Side-chain swaps in a nanobody against a bacterial DUF6915 domain-containing protein

The site on this bacterial DUF6915 domain-containing protein poses a problem of mixed chemistry. Its largely helical surface sets glutamates and a lysine among aromatic rings and prolines, so a binder has to cover nonpolar patches while leaving charged groups either paired or in water.

Target sequence: MKFEEHCQESIELFGAPWPEVHKWLDEFAGQEPYGMRHRHLRHHEEGIAEAGRLFGKDAEAVARQHILSDLKLEGWTESDPFPKNSEHYRKIGLW

Starting nanobody (VHH, 121 residues): QWQLVESGGGLVQAGGSLRLSCTASGFTLSKYWIAWYRQTAGNEREWVAFISDSDFAAYAKSVKGRFTISRDNAKNTVYLQMNSLKPEDTAVYYCATLGAGGIRPGGFAYWGQGTPVTVSS

Computed backbone of the complex, before any changes:
Amino acid sequence: MKFEEHCQESIELFGAPWPEVHKWLDEFAGQEPYGMRHRHLRHHEEGIAEAGRLFGKDAEAVARQHILSDLKLEGWTESDPFPKNSEHYRKIGLW
Amino acid sequence: QWQLVESGGGLVQAGGSLRLSCTASGFTLSKYWIAWYRQTAGNEREWVAFISDSDFAAYAKSVKGRFTISRDNAKNTVYLQMNSLKPEDTAVYYCATLGAGGIRPGGFAYWGQGTPVTVSS
Repeated sequence: MKFEEHCQESIELFGAPWPEVHKWLDEFAGQEPYGMRHRHLRHHEEGIAEAGRLFGKDAEAVARQHILSDLKLEGWTESDPFPKNSEHYRKIGLW
Repeated sequence: QWQLVESGGGLVQAGGSLRLSCTASGFTLSKYWIAWYRQTAGNEREWVAFISDSDFAAYAKSVKGRFTISRDNAKNTVYLQMNSLKPEDTAVYYCATLGAGGIRPGGFAYWGQGTPVTVSS
């Protein structure tokens, strides 16, 4: 999803746009060597915990929703495992 | 020294309008995302409006349709046009930047000192 779409989703669900969380999660998007694999760096349970440390506890829900929305666009469903960390992404091999 | 200065607050009757300004000095405002917050006594600051570096604007539900955020990069200033004001809009209004990287401590790196707004019934 685009940055603006994430911000709008956060307004709807959490009452504020949380742009700092969305920018941090996507910091490496489109950069070499990451490209489409940038999600492996922060879009997982360990990244959610780090967002909480950086931006406060309430940021964890924002980060989780951002990651879920991105994964669902790639075909993730509730029957798929939620990524735990970078290693788990590599084991799954789908996202 | 990097500063944000809010201005344009005052006393206004319900149904009236005010335009707040947030002027930056020491840095280029167009590279940052800017938000307006407001605070009543004894409460935490409440997000009001946001404008991105690409002029994407978003608003809290309580002000959408009444408030408009805009940017004038030549004046290094962001505005909050507040129309159809209600007594519930009474607060001290603050502008704040997000840092260019969006990373702590650079998220909401700089805040203004606030401009008070009072809306009388």

All structures and outcomes here are computed predictions, not assay measurements. Numbering is sequential along each chain, and residues belong to the binder unless identified as the target's. Each design is built on and compared with the best one so far, called the template.

Design 1. The swaps p.Gly101Glu and p.Ile103Asn lie in CDR3, where Gly101 has no steady contact and Ile103 rests on target Trp24 and Glu27. Against the target, the variant is predicted to perform on par with the template, which is retained. Glu101 finds no partner and Asn103 only grazes target Glu20, suggesting that the isoleucine's packing contributes little.

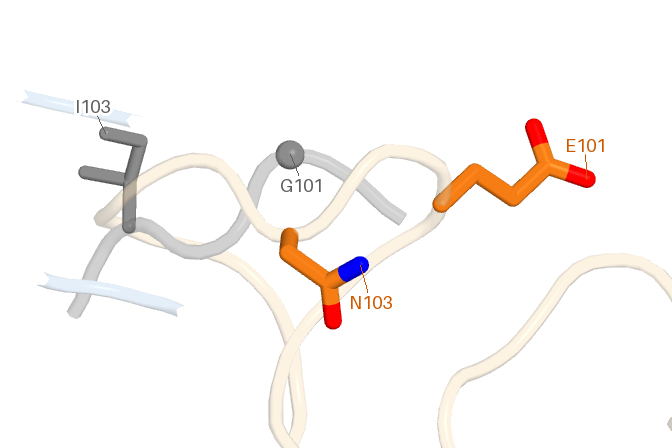
The swaps p.Ile103Asn and p.Gly101Glu, with the old binder laid onto the new pose; close-ups show old side chains in gray, new ones in orange and target residues in blue, though none is near enough to draw here. These views use one predicted model apiece and draw its polar contacts as dashes; some don't hold up in repeat predictions, and the text doesn't count them.

Design 2. In CDR2, p.Phe50Trp, p.Phe56Lys and p.Ala58Leu are combined. Phe50 lies against target Pro17 and Pro19, Phe56 covers target Glu4 and Cys7, and Ala58 brushes target Ile11. The predicted effect on binding is negative, and the swaps are dropped. No reliable pose emerges. Disturbed aromatic packing is a plausible cause, but no single swap can be blamed.

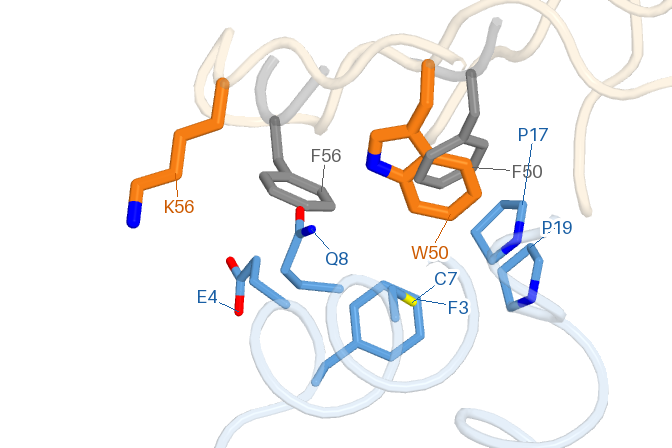
The swaps p.Phe50Trp and p.Phe56Lys with target Phe3, Glu4, Cys7, Gln8, Pro17 and Pro19.

Design 3. The swaps p.Trp33Tyr and p.Phe56Trp exchange one aromatic for another. Trp33 in CDR1 contacts target Phe3, Pro19 and Lys23, and Phe56 contacts target Glu4 and Cys7. The computed verdict is beneficial, and this design becomes the template. Both new rings keep their predecessors' partners, so the gain may reflect a better fit at either position.

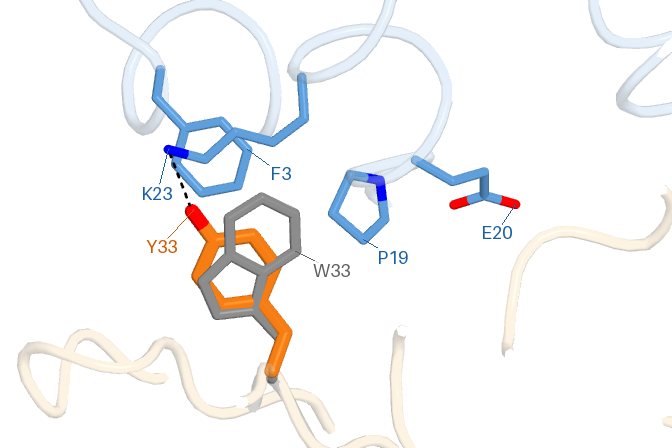
The swap p.Trp33Tyr with target Phe3, Pro19, Glu20 and Lys23.

Design 4. Here p.Tyr33Asp accompanies p.Ala100Trp and p.Gly106Ala in CDR3. Tyr33 sits on target Phe3, Pro19 and Lys23, Ala100 has no stable partner, and Gly106 skims target Leu54 and Phe55. Affinity is estimated to be higher than the template's, and all three swaps carry forward. Asp33 forms a salt bridge with target Lys23, as does the unchanged Asp53. Trp100 lies across target Glu20, Lys23, Trp24 and Glu27, while Ala106 settles against target Leu54 and Phe55. Charge pairing and added packing may both contribute.

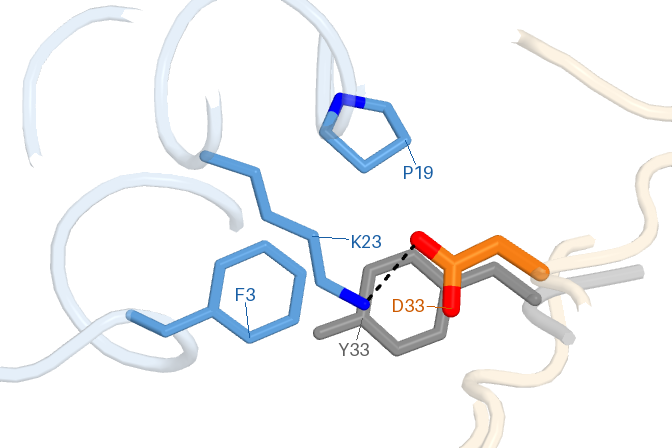
The swap p.Tyr33Asp with target Phe3, Pro19 and Lys23.

Design 5. The swaps p.Phe50Lys and p.Trp56Asn put polar side chains in CDR2, where Phe50 touches target Phe3, Pro17 and Pro19 and Trp56 touches target Glu4 and Cys7. Relative to the template, modelled binding deteriorates sharply. The variant cannot be placed with confidence, probably because neither replacement offers the broad nonpolar face of a ring.

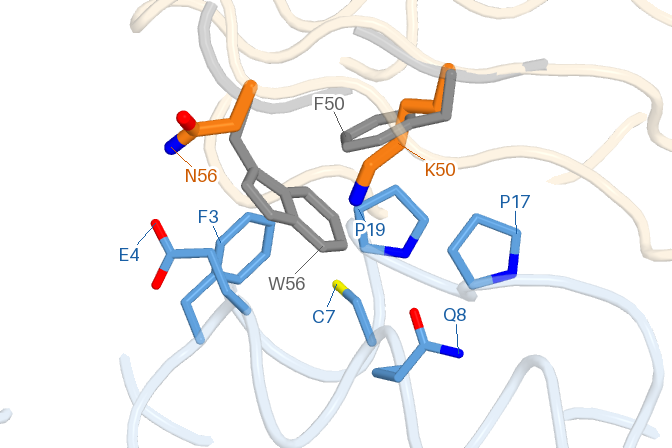
The swaps p.Phe50Lys and p.Trp56Asn, laid onto the earlier design's pose, with target Phe3, Glu4, Cys7, Gln8, Pro17 and Pro19.

Design 6. The single swap p.Asp33Ser replaces a carboxylate paired with target Lys23. Its predicted effect on binding, judged against the template, is a reduction. Ser33 just reaches target Phe3, and Asp53 also loses its bridge to target Lys23. Trp100 leaves target Glu20, and Ala106 leaves target Leu54. A new hydrogen bond from Ser54 to target Glu4 and new packing of Trp56 on target Gln8 apparently do not make up for the lost charge pairing.

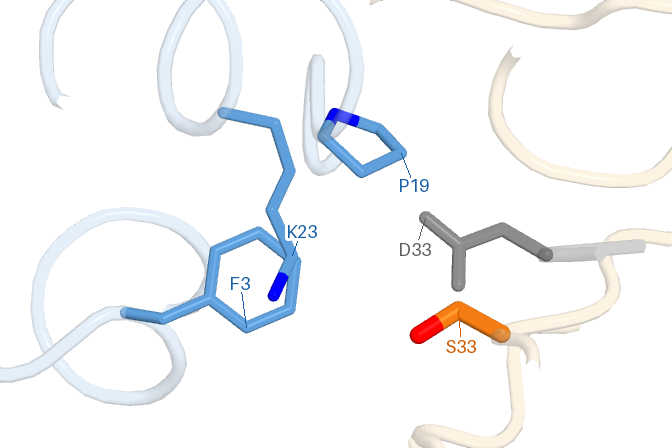
The swap p.Asp33Ser with target Phe3, Pro19 and Lys23.

Design 7. This design combines p.Asp33His, p.Asp53Tyr and p.Gly102His, one in each CDR. Both aspartates pair with target Lys23, and Gly102 lightly touches target Glu27. The variant is predicted to perform far worse than the template. Its pose is uncertain, but removing both acidic partners of the lysine is a likely contributor.

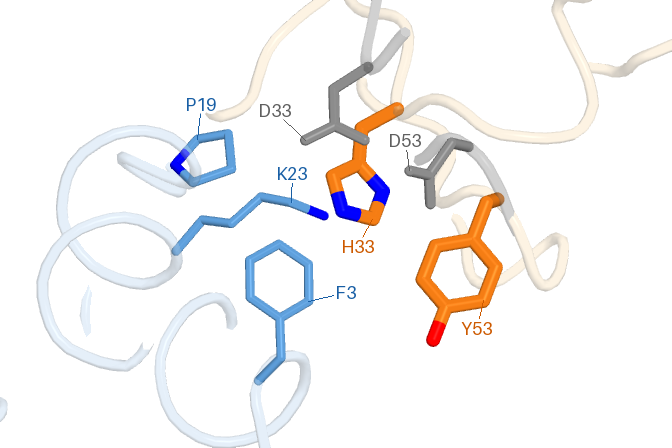
The swaps p.Asp33His and p.Asp53Tyr with target Phe3, Pro19 and Lys23.

Design 8. The swap p.Asp33Gln places a longer, neutral amide where the aspartate meets target Lys23. The computed effect on binding is strongly negative. Gln33 leans on target Phe3, and both salt bridges to target Lys23 disappear. This again points to the charge at position 33, although the contacts do not explain why glutamine fares worse than serine.

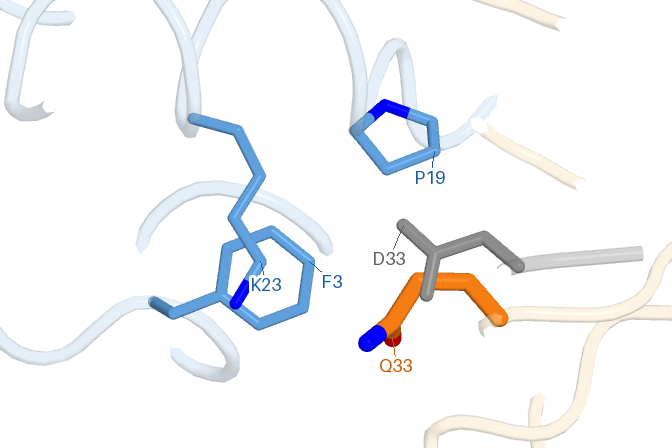
The swap p.Asp33Gln with target Phe3, Pro19 and Lys23.

Design 9. The CDR2 swaps p.Phe50Trp and p.Tyr59Met alter Phe50, which rests on target Phe3, Pro17 and Pro19, and Tyr59, which grazes target Ile11. The predicted verdict is highly detrimental. No dependable pose results. Both designs carrying Trp50 lose ground, so the larger ring may crowd the target's prolines, but neither tests it alone.

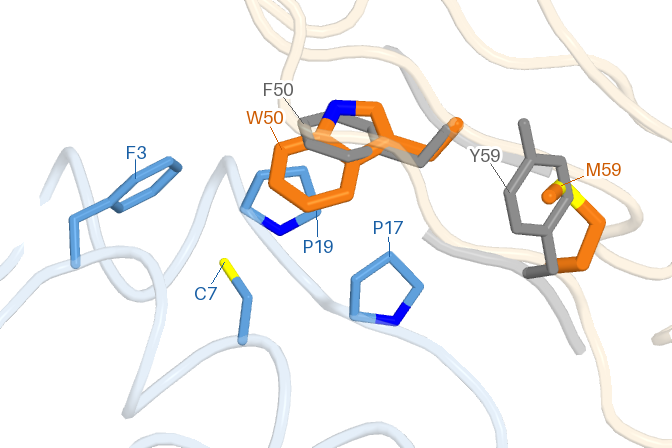
The swaps p.Phe50Trp and p.Tyr59Met with target Phe3, Cys7, Pro17 and Pro19.

Design 10. The swap p.Trp56Lys introduces a positive charge where the indole covers target Glu4 and Cys7. Affinity is estimated to be far lower than the template's. The binder has no well-defined placement, which suggests that any attraction to the glutamate is a poor substitute for ring packing.

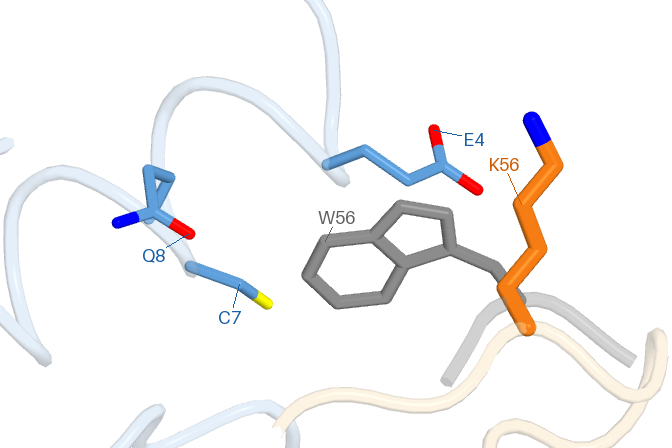
The swap p.Trp56Lys with target Glu4, Cys7 and Gln8.

Design 11. With p.Trp56Thr, a small, branched side chain replaces the same indole on target Glu4 and Cys7. Relative to the template, predicted binding deteriorates greatly. Thr56 still touches target Glu4 but not target Cys7, while Asp33 gains contact with target Pro19. Threonine seems too short to span this stretch of helix.

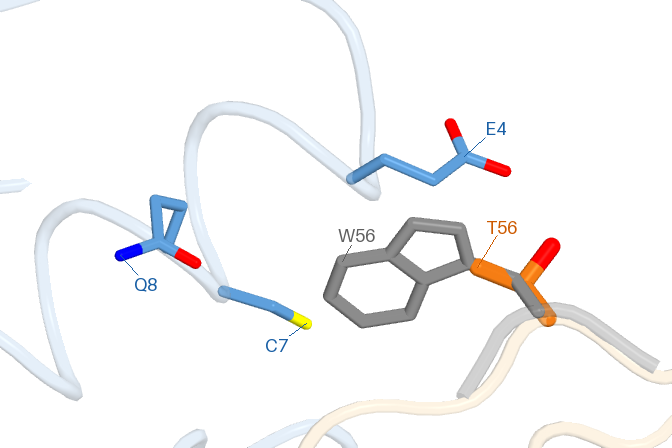
The swap p.Trp56Thr with target Glu4, Cys7 and Gln8.

Design 12. The swap p.Asp33Lys joins p.Leu98His and p.Gly99Lys in CDR3. Asp33 pairs with target Lys23, Leu98 lies against target Glu20, and Gly99 brushes target Glu20 and Phe55. The modelled effect on binding, judged against the template, is a large reduction. The pose is unresolved. Repulsion between Lys33 and target Lys23 is plausible, though the other swaps may also matter.

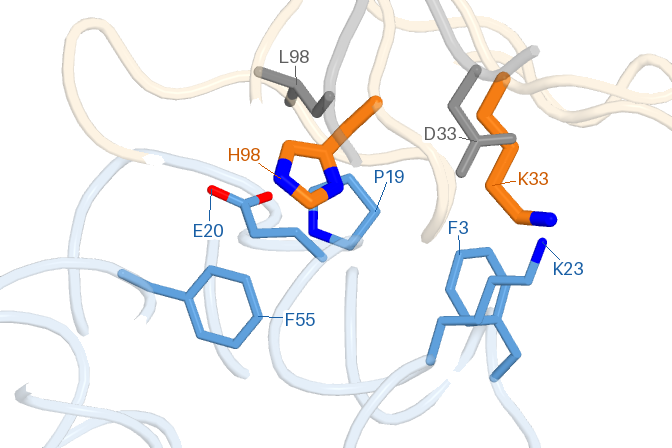
The swaps p.Asp33Lys and p.Leu98His with target Phe3, Pro19, Glu20, Lys23 and Phe55.

Design 13. The swaps p.Trp56Arg and p.Gly107Tyr replace the indole on target Glu4 and Cys7 and a CDR3 glycine that skims target Leu54 and Phe55. The variant is expected to perform far worse than the template. It yields no trustworthy pose. Loss of the ring at position 56 could be enough to explain this, leaving the role of Tyr107 unknown.

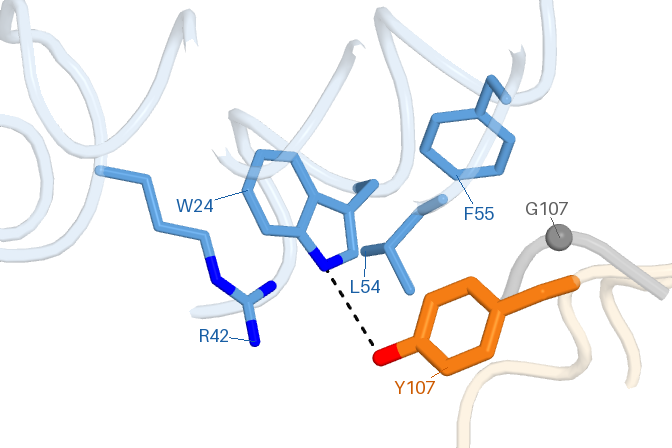
The swap p.Gly107Tyr with target Trp24, Arg42, Leu54 and Phe55.

Design 14. On its own, p.Trp56Asn puts a small amide in place of the ring contacting target Glu4 and Cys7. The predicted effect on binding is strongly negative. No contacts can be assigned reliably, but the result agrees with lysine and threonine in suggesting that this position needs a large, flat surface.

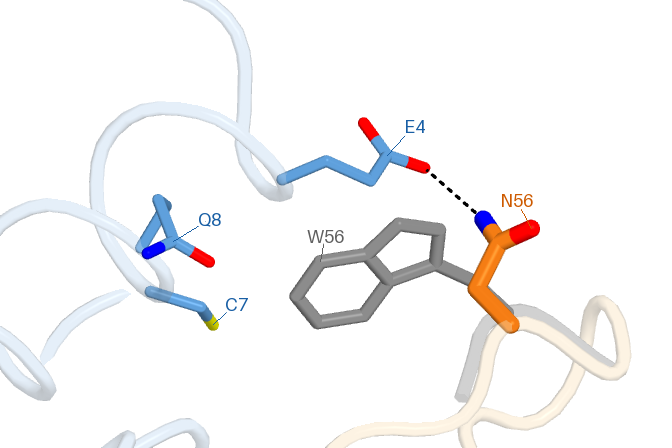
The swap p.Trp56Asn with target Glu4, Cys7 and Gln8.

Design 15. The swap p.Ala109Trp enlarges a CDR3 residue that has no consistent target contact. The computed verdict is beneficial, making this the new template. Trp109 packs against target Pro19 and Glu20 and hydrogen-bonds to the latter. The pose shifts: Asp33 meets target Phe3, Ser52 hydrogen-bonds to target Glu4, and Trp56 extends to target Gln8. These gains apparently outweigh the loss of the Asp53 bridge to target Lys23 and of Trp100 packing on target Glu20 and Lys23.

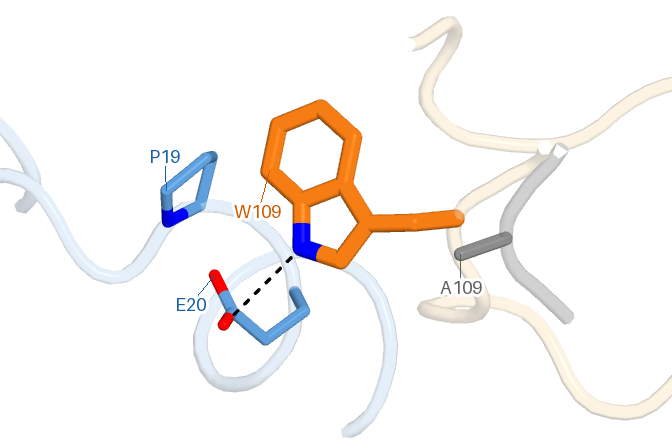
The swap p.Ala109Trp with target Pro19 and Glu20, the old binder laid onto the new pose.

Design 16. This design combines p.Ser52Ala and p.Trp56Leu in CDR2 with p.Pro105Asn in CDR3. Ser52 hydrogen-bonds to target Glu4, Trp56 covers target Glu4, Cys7 and Gln8, and Pro105 rests on target Trp24. Affinity is estimated to be far lower than the template's. Leu56 reaches only target Glu4, and Ala52 and Asn105 hold no steady contacts. Arg104 loses its salt bridge to target Glu27, while Ala106 loses its backbone hydrogen bond to that residue and its packing on target Lys23. The cost is probably spread over both loops.

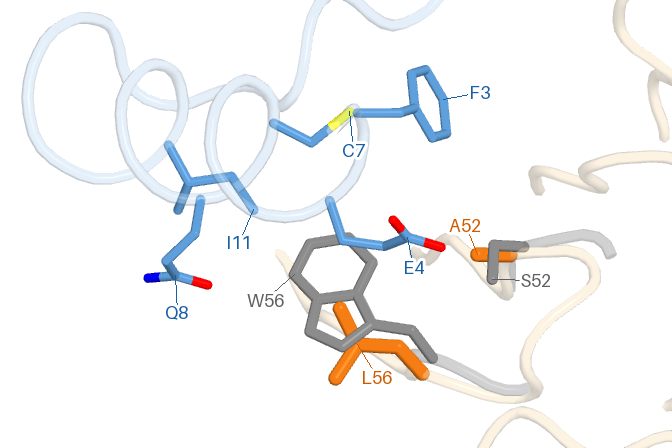
The swaps p.Trp56Leu and p.Ser52Ala with target Phe3, Glu4, Cys7, Gln8 and Ile11.

Design 17. The swap p.Gly107Pro constrains CDR3 at a glycine in light contact with target Glu20, Lys23 and Phe55. Predicted binding persists essentially unchanged, and the template stays. Pro107 nestles against target Glu20, Trp24 and Phe55, and Trp100 gains target Lys23, Trp24 and Glu27. However, Asp33 leaves target Phe3, Leu98 leaves target Lys23, and the Ser52 hydrogen bond breaks, so gains and losses may cancel.

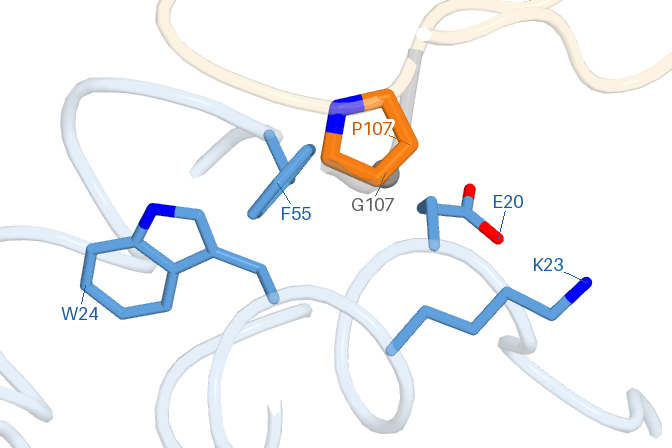
The swap p.Gly107Pro with target Glu20, Lys23, Trp24 and Phe55.

Design 18. The CDR3 swaps p.Ala106Gly, p.Gly107Pro and p.Trp109Tyr come together. Ala106 engages target Lys23 and Glu27, Gly107 grazes target Glu20, Lys23 and Phe55, and Trp109 holds target Pro19 and Glu20. The predicted effect on binding, judged against the template, is a reduction. Pro107 lies on target Glu20 and Trp24, and Trp100 gains target Glu27, but Gly106 and Tyr109 make only glancing contacts. The Ser52 hydrogen bond and Arg104 salt bridge are lost. Since Pro107 alone is neutral, the other two swaps, or their combination with it, are the likelier cause.

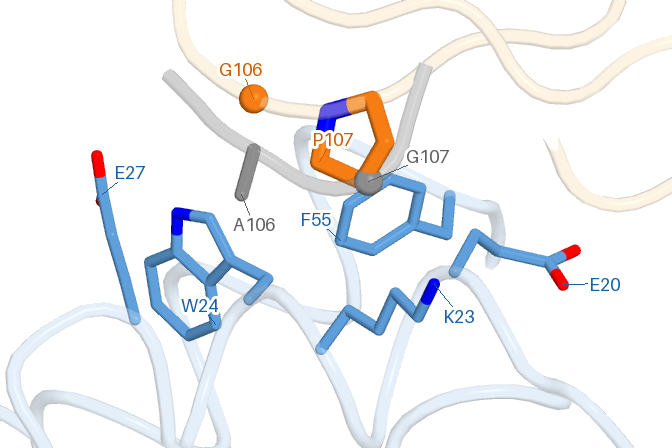
The swaps p.Gly107Pro and p.Ala106Gly with target Glu20, Lys23, Trp24, Glu27 and Phe55.

Design 15 is the best overall, with a confidently modelled interface and predicted binding far better than that of the starting nanobody. Its net changes are p.Trp33Asp, p.Phe56Trp, p.Ala100Trp, p.Gly106Ala and p.Ala109Trp.

Final sequence: QWQLVESGGGLVQAGGSLRLSCTASGFTLSKYDIAWYRQTAGNEREWVAFISDSDWAAYAKSVKGRFTISRDNAKNTVYLQMNSLKPEDTAVYYCATLGWGGIRPAGFWYWGQGTPVTVSS

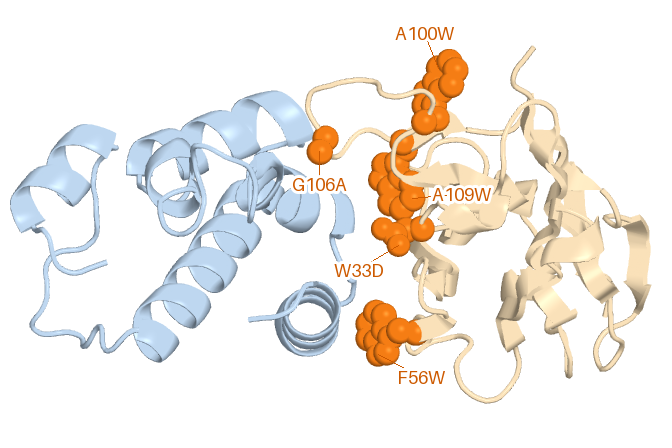
The whole final complex, with the target in pale blue, the binder in pale orange and side chains that differ from the start as orange spheres.

For this target, the predictions favor broad aromatic packing around a well-placed negative charge. Single swaps give the clearest support to aspartate at position 33, paired with target Lys23, tryptophan at 56, across target Glu4, Cys7 and Gln8, and tryptophan at 109, against target Pro19 and Glu20.

Other contacts appear in the model but are not tested singly. Framework Trp47 covers target Ile11, Ala16 and Pro17, Phe50 covers target Phe3, Pro17 and Pro19, and Ser52 hydrogen-bonds to target Glu4. In CDR3, Leu98, Pro105 and Phe108 supply nonpolar packing, while Arg104 and the Ala106 backbone engage target Glu27. The predictions disfavor neutral or positive replacements for Asp33, nonaromatic side chains at 56 and, less certainly, tryptophan or lysine in place of Phe50.